The binder covered a mostly helical surface of the bacterial addiction module toxin RelE, formed by two helical stretches, the loop between them and part of a strand. Aromatic and aliphatic side chains lay there among charged and polar ones. All structures and outcomes below were computed predictions, and nothing was measured in a laboratory.

Target sequence: MDEWKFNITDRGKADLKSLDAEVWQRVLEKLHWFTENFGKLAPIPLGGEWRGFFKLRVGDWRIVYEINHPERIITVHAIDKRDKVYKKRR

Starting minibinder, 87 residues: NKEEEDAVWDLFIAISHSLFRILVNERGVPARDDSSSDDARLSARSFSADEVRRVAREEGRRQGVSDRTIARAVAAFFRKFGIRPNQ

Here is the predicted structure of the unmutated complex.
């Protein structure tokens, strides 16, 4: 069994805080599903200031994440609507 | 203040992650695209108040936070997901 796991940065946690309950649950459930299926999926890369990062779509929302292949960790950096999530990395 | 509020939110996230992982892994119900607000099988509302409190105490001990922080995170979880304290 592939044992991919998720971490969430301080920015990602703050972004989660701003979500209503329905979106919150969908995001966390999608992340869990994503880790279980990660080996079968092609990550969608980002460019520009987000080079080296990837996106996962949940409805109108985007999850920006990073991959640590040696440790099999997916780190969530930001969660917001498409136009907002890419404004600031930190 | 901001530091205490951050601690409450860190714990709230940890509780949510632990509970939703349990829901999916132990009950075998995939949670992809819920199209209905009535999908209680995959909702945090399917957890009892005691389950939420137990997870919160475990995560709070692990994070080294106060009993007040634990109580605040539990209350926020109940409010966010519509769980009654006696449920």
């Amino acid at each position: 069994m592939d044992e991919w796991k998720f971490n969430i940065t301080d920015r990602g946690k703050a972004d989660l805080k701003s979500l209503d309950a329905e979106v919150w649950q969908r995001v966390l459930e999608k992340l869990h599903w994503f880790t279980e299926n990660f080996g079968k999926l092609a990550p969608i890369p980002l460019g520009g200031e987000w080079r080296g990062f990837f996106k996962l779509r949940v409805g109108d929302w985007r999850i920006v994440y990073e991959i640590n292949h040696p440790e099999r960790i997916i780190t969530v950096h930001a969660i917001d609507k498409r136009d907002k999530v890419y404004k600031k990395r930190r | 203040n901001k530091e205490e509020e951050d601690a409450v939110w860190d714990l709230f996230i940890a509780i949510s992650h632990s509970l939703f992982r349990i829901l999916v892994n132990e009950r075998g119900v995939p949670a992809r695209d819920d199209s209905s607000s009535d999908d209680a099988r995959l909702s945090a509302r399917s957890f009892s108040a005691d389950e939420v409190r137990r997870v919160a105490r475990e995560e709070g001990r692990r994070q080294g936070v106060s009993d007040r922080t634990i109580a605040r995170a539990v209350a926020a979880f109940f409010r966010k997901f519509g769980i009654r304290p006696n449920q």

The binder's first helix ran along target Lys13, Lys17, Trp24, Gln25, Leu28 and His32. The loop after it reached target Trp33, while the fourth helix met target Ala21 and Trp24. Each mutant was compared with its parent, the best design at that point, and every edited position belongs to the binder.

## Mutant 1

In p.Ile13Arg/p.Ala31Gly, the edits replaced a first-helix isoleucine lying against target Lys13 and Trp24 and a loop alanine grazing target Lys30. The mutant scored below the parent. It could not be placed reliably, so its contacts were unknown. Arginine may have been a poor match for a largely nonpolar site beside a lysine, though the glycine could also have contributed.

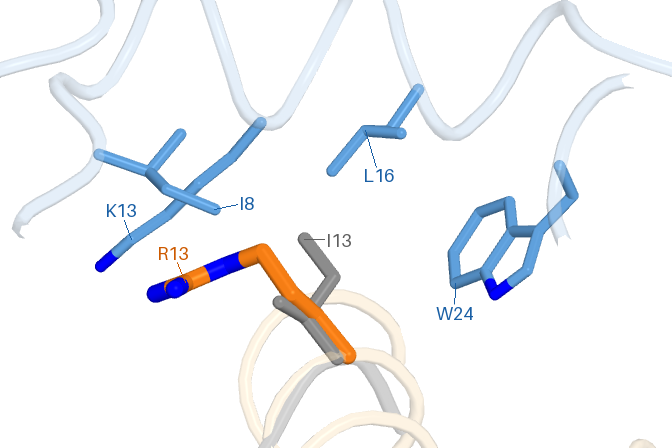
The p.Ile13Arg edit near target Ile8, Lys13, Leu16 and Trp24, with the old side chain gray, the new one orange and target residues blue. Only one of the repeated predictions is pictured each time, with dashes for its possible hydrogen bonds; some don't hold up in repeat predictions, and the text doesn't count them.

## Mutant 2

The pair p.Arg21Met/p.Arg32Phe removed two arginines, one resting on target His32 from the first helix and one on target Trp33 from the loop. This was expected to reduce affinity. No dependable binding geometry emerged to explain the loss, but adding hydrophobic groups beside these rings was evidently not enough.

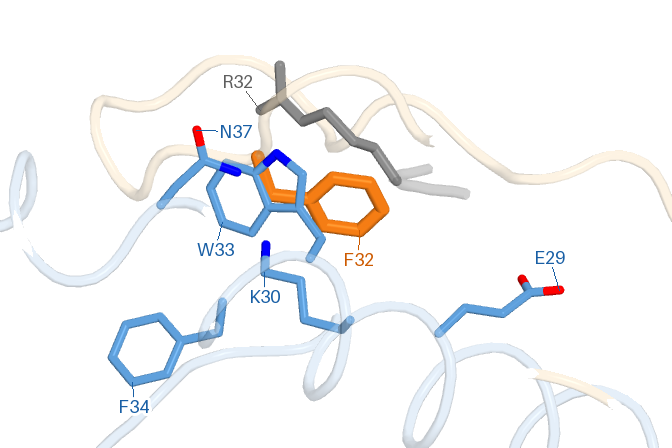
The p.Arg32Phe edit near target Glu29, Lys30 and Trp33.

## Mutant 3

Both edits in p.Phe12Met/p.His17Ile fell in the first helix, where Phe12 leaned on target Trp24 and His17 had no consistent partner. This mutant scored far above the parent, and both edits were carried forward.

Met12 kept the contact with Trp24, while Ile17 reached target Phe6 and His32. The binder shifted: its Ile13 traded target Lys13 for Leu28, and its Ser16 gained hydrogen bonds to target Gln25. Covering an unused aromatic patch with isoleucine plausibly helped, although the two edits were not tested separately.

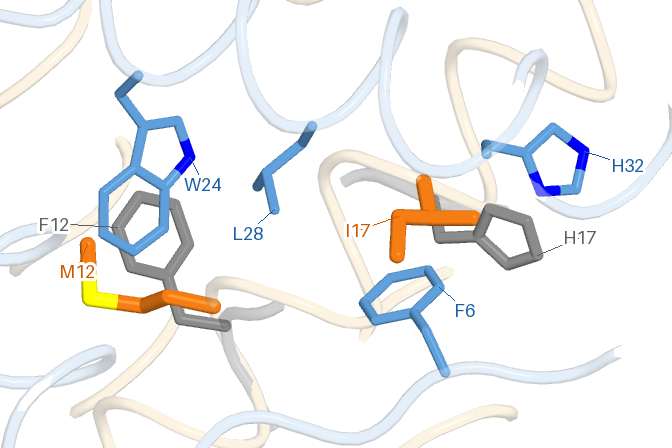
The p.Phe12Met/p.His17Ile edits with target Phe6, Trp24, Leu28 and His32.

## Mutant 4

Two charges were reversed by p.Arg21Glu/p.Arg32Glu. In the parent, Arg21 lay against target His32 and Arg32 only brushed target Trp33. A reduction in affinity was expected. Glu21 still touched His32 but sat near target Glu36, suggesting repulsion, and Glu32 held no lasting contact. The binder also moved, breaking the bonds between its Ser16 and target Gln25.

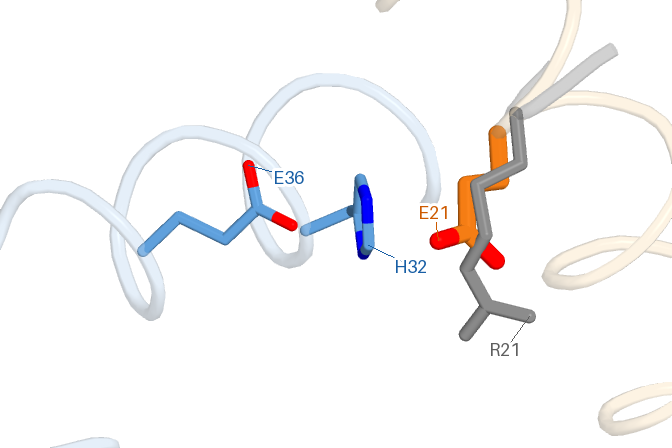
The p.Arg21Glu edit beside target His32 and Glu36.

## Mutant 5

With p.Asp10Asn/p.Met12Gln, amides replaced two first-helix residues, an aspartate salt-bridged to target Lys13 and a methionine against target Trp24. The result scored far below the parent. In a shifted pose, Asn10 had no stable partner, while Gln12 stayed on Trp24. The lost charge pair and a more polar neighbor for the indole ring were both plausible costs.

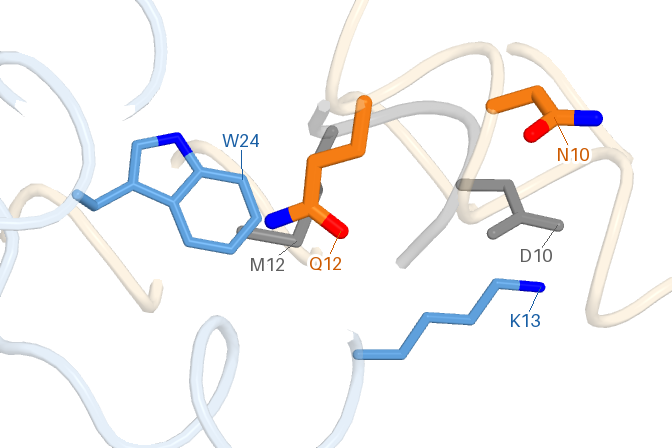
The p.Asp10Asn/p.Met12Gln edits with target Lys13 and Trp24.

## Mutant 6

The edits p.Ile13Leu/p.Phe20Lys altered the middle of the first helix. Ile13 had nestled among target Leu16, Trp24 and Leu28, and Phe20 had covered target Glu29 and His32. Together they were expected to reduce affinity greatly. The modelled complex was too uncertain to read. Leucine's different branching or the loss of the aromatic ring may have disturbed the fit.

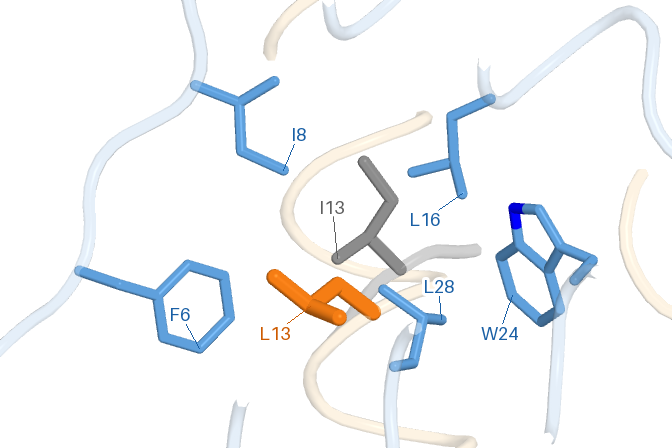
The p.Ile13Leu edit among target Leu16, Trp24 and Leu28.

## Mutant 7

In p.Ile17Asn/p.Lys80His, one edit replaced the isoleucine on target Phe6 and His32. The other replaced a fourth-helix lysine that hydrogen-bonded to the backbone of target Leu19 and lay along Ala21 and Trp24. The mutant scored far below the parent, and its placement was unresolved. Asparagine probably suited the aromatic patch poorly, and histidine may have lacked lysine's reach.

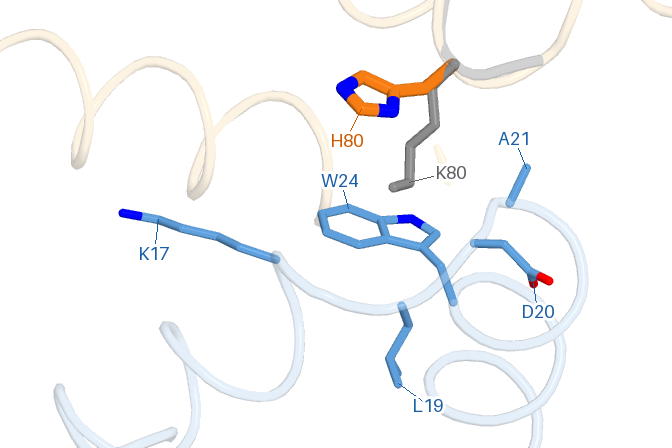
The p.Lys80His edit near target Leu19, Ala21 and Trp24.

## Mutant 8

The loop edits p.Ala31Ile/p.Asp33Ala changed two neighbors of target Trp33, which Ala31 touched lightly and Asp33 more fully. A large reduction in affinity was expected. Both new side chains met Trp33, but the binder shifted, separating its Ser16 from target Gln25 as a hydrogen-bond partner and its Ile17 from target His32. The new loop packing may have come at the first helix's expense.

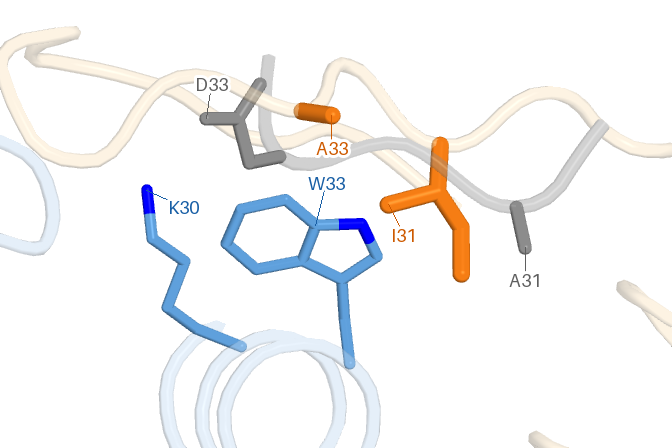
The p.Ala31Ile/p.Asp33Ala edits with target Lys30 and Trp33.

## Mutant 9

The pair p.Ile17Lys/p.Arg21Asp changed two residues that contacted target His32, with Ile17 also reaching target Phe6. It scored far below the parent. Lys17 only skimmed His32, Asp21 lay close to target Glu36, and the displaced binder lost its Ser16 bonds to target Gln25. Lost nonpolar contact and charge repulsion, the latter also suspected with Glu21, were likely contributors.

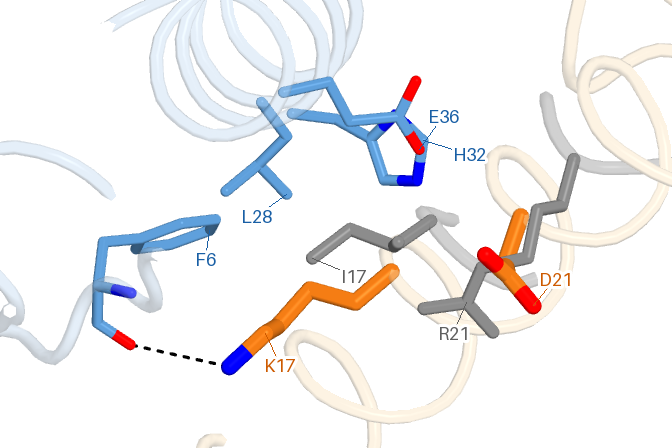
The p.Ile17Lys/p.Arg21Asp edits with target Phe6, Leu28, His32 and Glu36.

## Mutant 10

In p.Ile13Val/p.Ser16Trp, the isoleucine among target Leu16, Trp24 and Leu28 became smaller, and the serine hydrogen-bonded to target Trp24 and Gln25 became much larger. These edits were expected to reduce affinity sharply. Val13 retained only Leu28. Trp16 spread over Trp24, Gln25 and Leu28 and bonded to the Gln25 backbone, but made no hydrogen bond to Trp24. Added bulk apparently could not replace the original close fit.

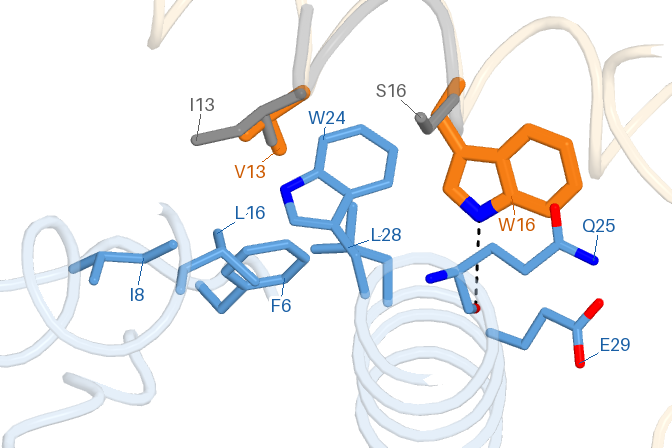
The p.Ile13Val/p.Ser16Trp edits with target Leu16, Trp24, Gln25 and Leu28.

## Mutant 11

The fourth helix received p.Lys80Tyr/p.Phe81Glu. Both original residues lay against target Ala21 and Trp24, with Lys80 also bonding to the target's Leu19 backbone and Phe81 touching its Gln25. The mutant scored far below the parent. No trustworthy arrangement was obtained, but losing lysine's hydrogen bond or putting a carboxylate on a nonpolar surface could have been responsible.

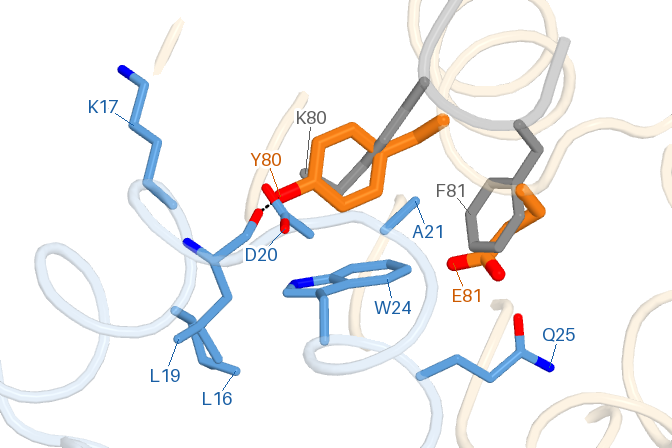
The p.Lys80Tyr/p.Phe81Glu edits near target Leu19, Ala21, Trp24 and Gln25.

## Mutant 12

The edits p.Ala31Tyr/p.Asp38Gly replaced the loop alanine that grazed target Trp33 and a second-helix aspartate without a regular partner. They were expected to enhance affinity, and the mutant became the parent.

Tyr31 lay across target Glu29, Lys30 and Trp33, while Gly38 made no persistent contact. The ring probably extended the interface without the displacement seen in the mutant carrying Ile31. An indirect contribution from the glycine could not be excluded.

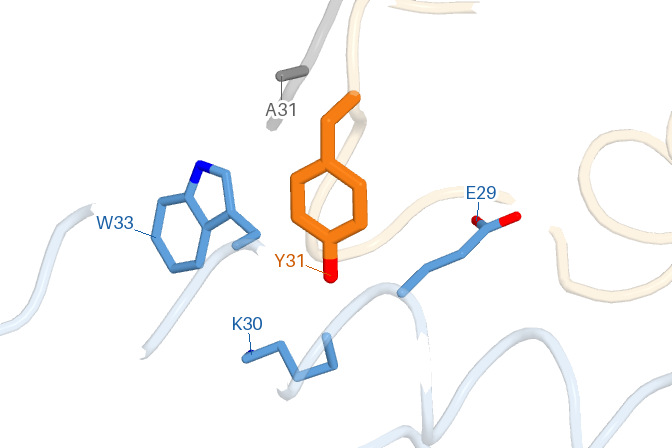
The p.Ala31Tyr edit with target Glu29, Lys30 and Trp33.

## Mutant 13

In the first helix, p.Trp9Leu/p.Asn25Lys replaced a tryptophan resting on target Lys17 and Trp24 and an asparagine that no longer held a target contact. The mutant scored about level with the parent, which was retained. Leu9 kept both partners and added target Lys13, while Lys25 remained unengaged. A smaller hydrophobic side chain seemed sufficient at position 9.

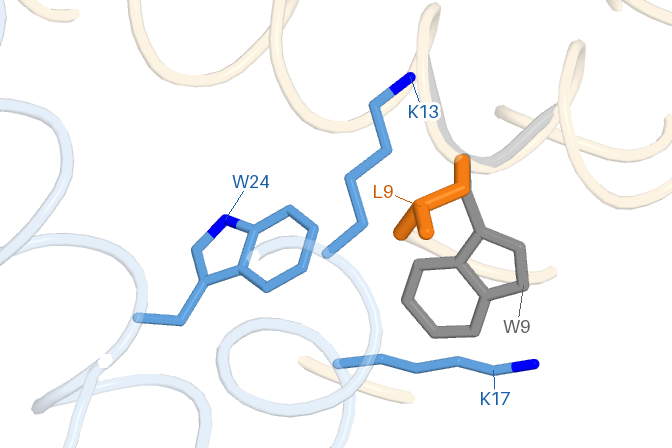
The p.Trp9Leu edit with target Lys13, Lys17 and Trp24.

## Mutant 14

The pair p.Ser16Gly/p.Phe20His changed the serine bonded to target Trp24 and Gln25 and the phenylalanine over target Glu29 and His32. Reduced affinity was expected. Gly16 made only glancing contact with target Trp24 and Leu28, and His20 kept Glu29 alone. The missing hydrogen bonds and thinner packing probably mattered, and glycine may also have loosened the helix.

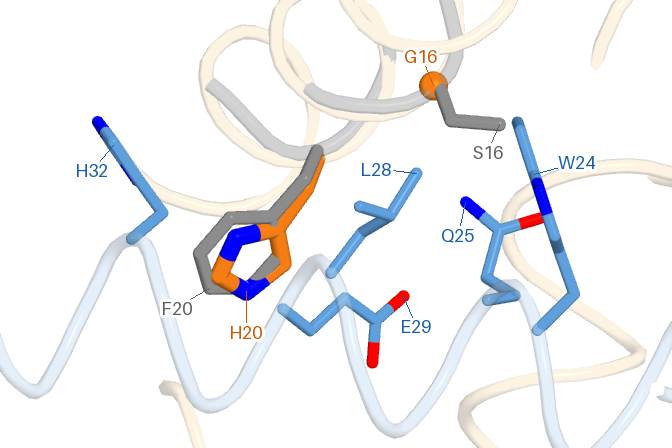
The p.Ser16Gly/p.Phe20His edits with target Trp24, Gln25, Glu29 and His32.

## Mutant 15

With p.Asp6Trp/p.Ile17Asn, the first helix changed at an aspartate that brushed target Lys17 and at the isoleucine on target Phe6 and His32. This mutant scored far below the parent. Trp6 reached target Lys13, but Asn17 scarcely met target Phe6 and Leu28, and binder Ser16 lost its hydrogen bond to target Trp24. As in mutant 7, a polar residue at position 17 was a likely cause, though it was not isolated.

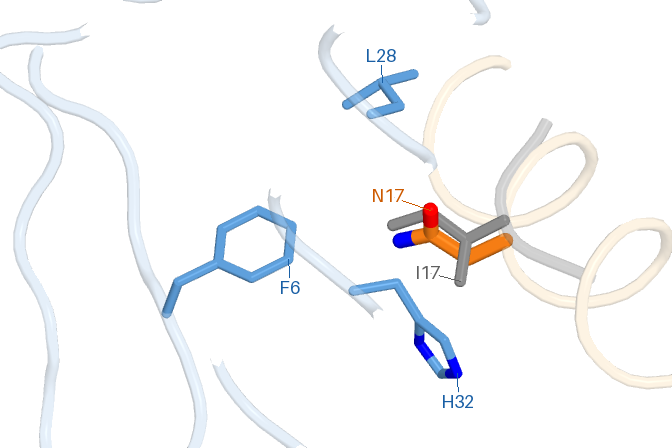
The p.Ile17Asn edit near target Phe6, Leu28 and His32.

## Mutant 16

The combination p.Trp9Leu/p.Asp39Ser replaced the tryptophan on target Lys17 and Trp24 and an unengaged second-helix aspartate. Affinity was expected to stay essentially unchanged, and the parent was kept. Leu9 again touched target Lys13, Lys17 and Trp24, and Ser39 hydrogen-bonded to target Glu22. Backbone hydrogen bonds appeared elsewhere, while binder Tyr31 lost target Lys30. The contacts did not explain why the added bonds brought no gain.

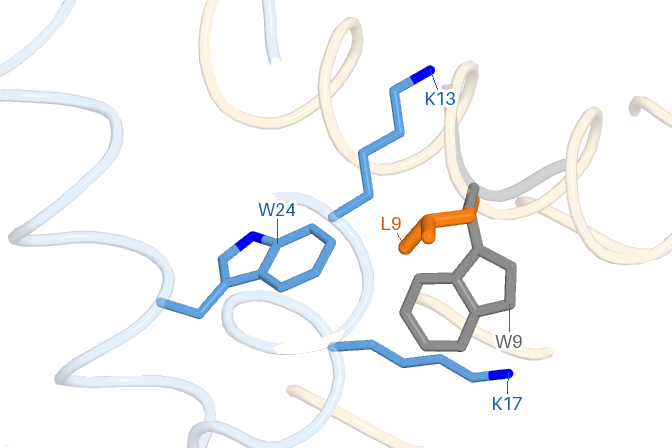
The p.Trp9Leu edit beside target Lys13, Lys17 and Trp24.

## What the predictions favored

The best design was mutant 12, which carried p.Phe12Met/p.His17Ile/p.Ala31Tyr/p.Asp38Gly. It scored far above the starting design, and its interface was predicted with confidence.

Final sequence: NKEEEDAVWDLMIAISISLFRILVNERGVPYRDDSSSGDARLSARSFSADEVRRVAREEGRRQGVSDRTIARAVAAFFRKFGIRPNQ

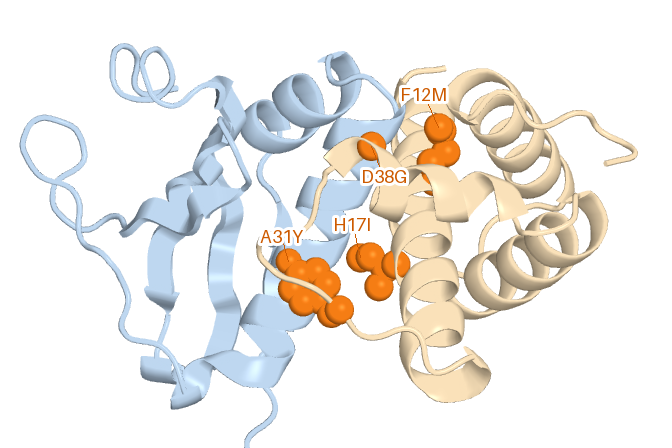
The whole final complex, with the target pale blue, the binder pale orange and side chains that differ from the start as orange spheres.

Because edits came in pairs, preferences at single positions remained inferences. The predictions favored a first helix with a fitted nonpolar face: Met12 on target Trp24, Ile13 among target Leu16, Trp24 and Leu28, Ile17 on target Phe6 and His32, and Phe20 over target Glu29 and His32. Position 9 accepted tryptophan or leucine. Alongside these, they favored a small hydrogen-bonding Ser16 facing target Trp24 and Gln25, an acidic Asp10 opposite target Lys13, and Arg21 against target His32.

On the flanks, the preferred binder kept Lys80 and Phe81 against target Ala21 and Trp24, and set an aromatic Tyr31 by target Trp33, with its Asp33 paired to target Lys30. The predictions disfavored designs with polar or charged residues at position 17, acids at position 21 near target Glu36, replacements for Ile13, or either glycine or tryptophan at position 16. Extra contacts at the edge did not compensate when the first helix lost its packing and hydrogen bonds.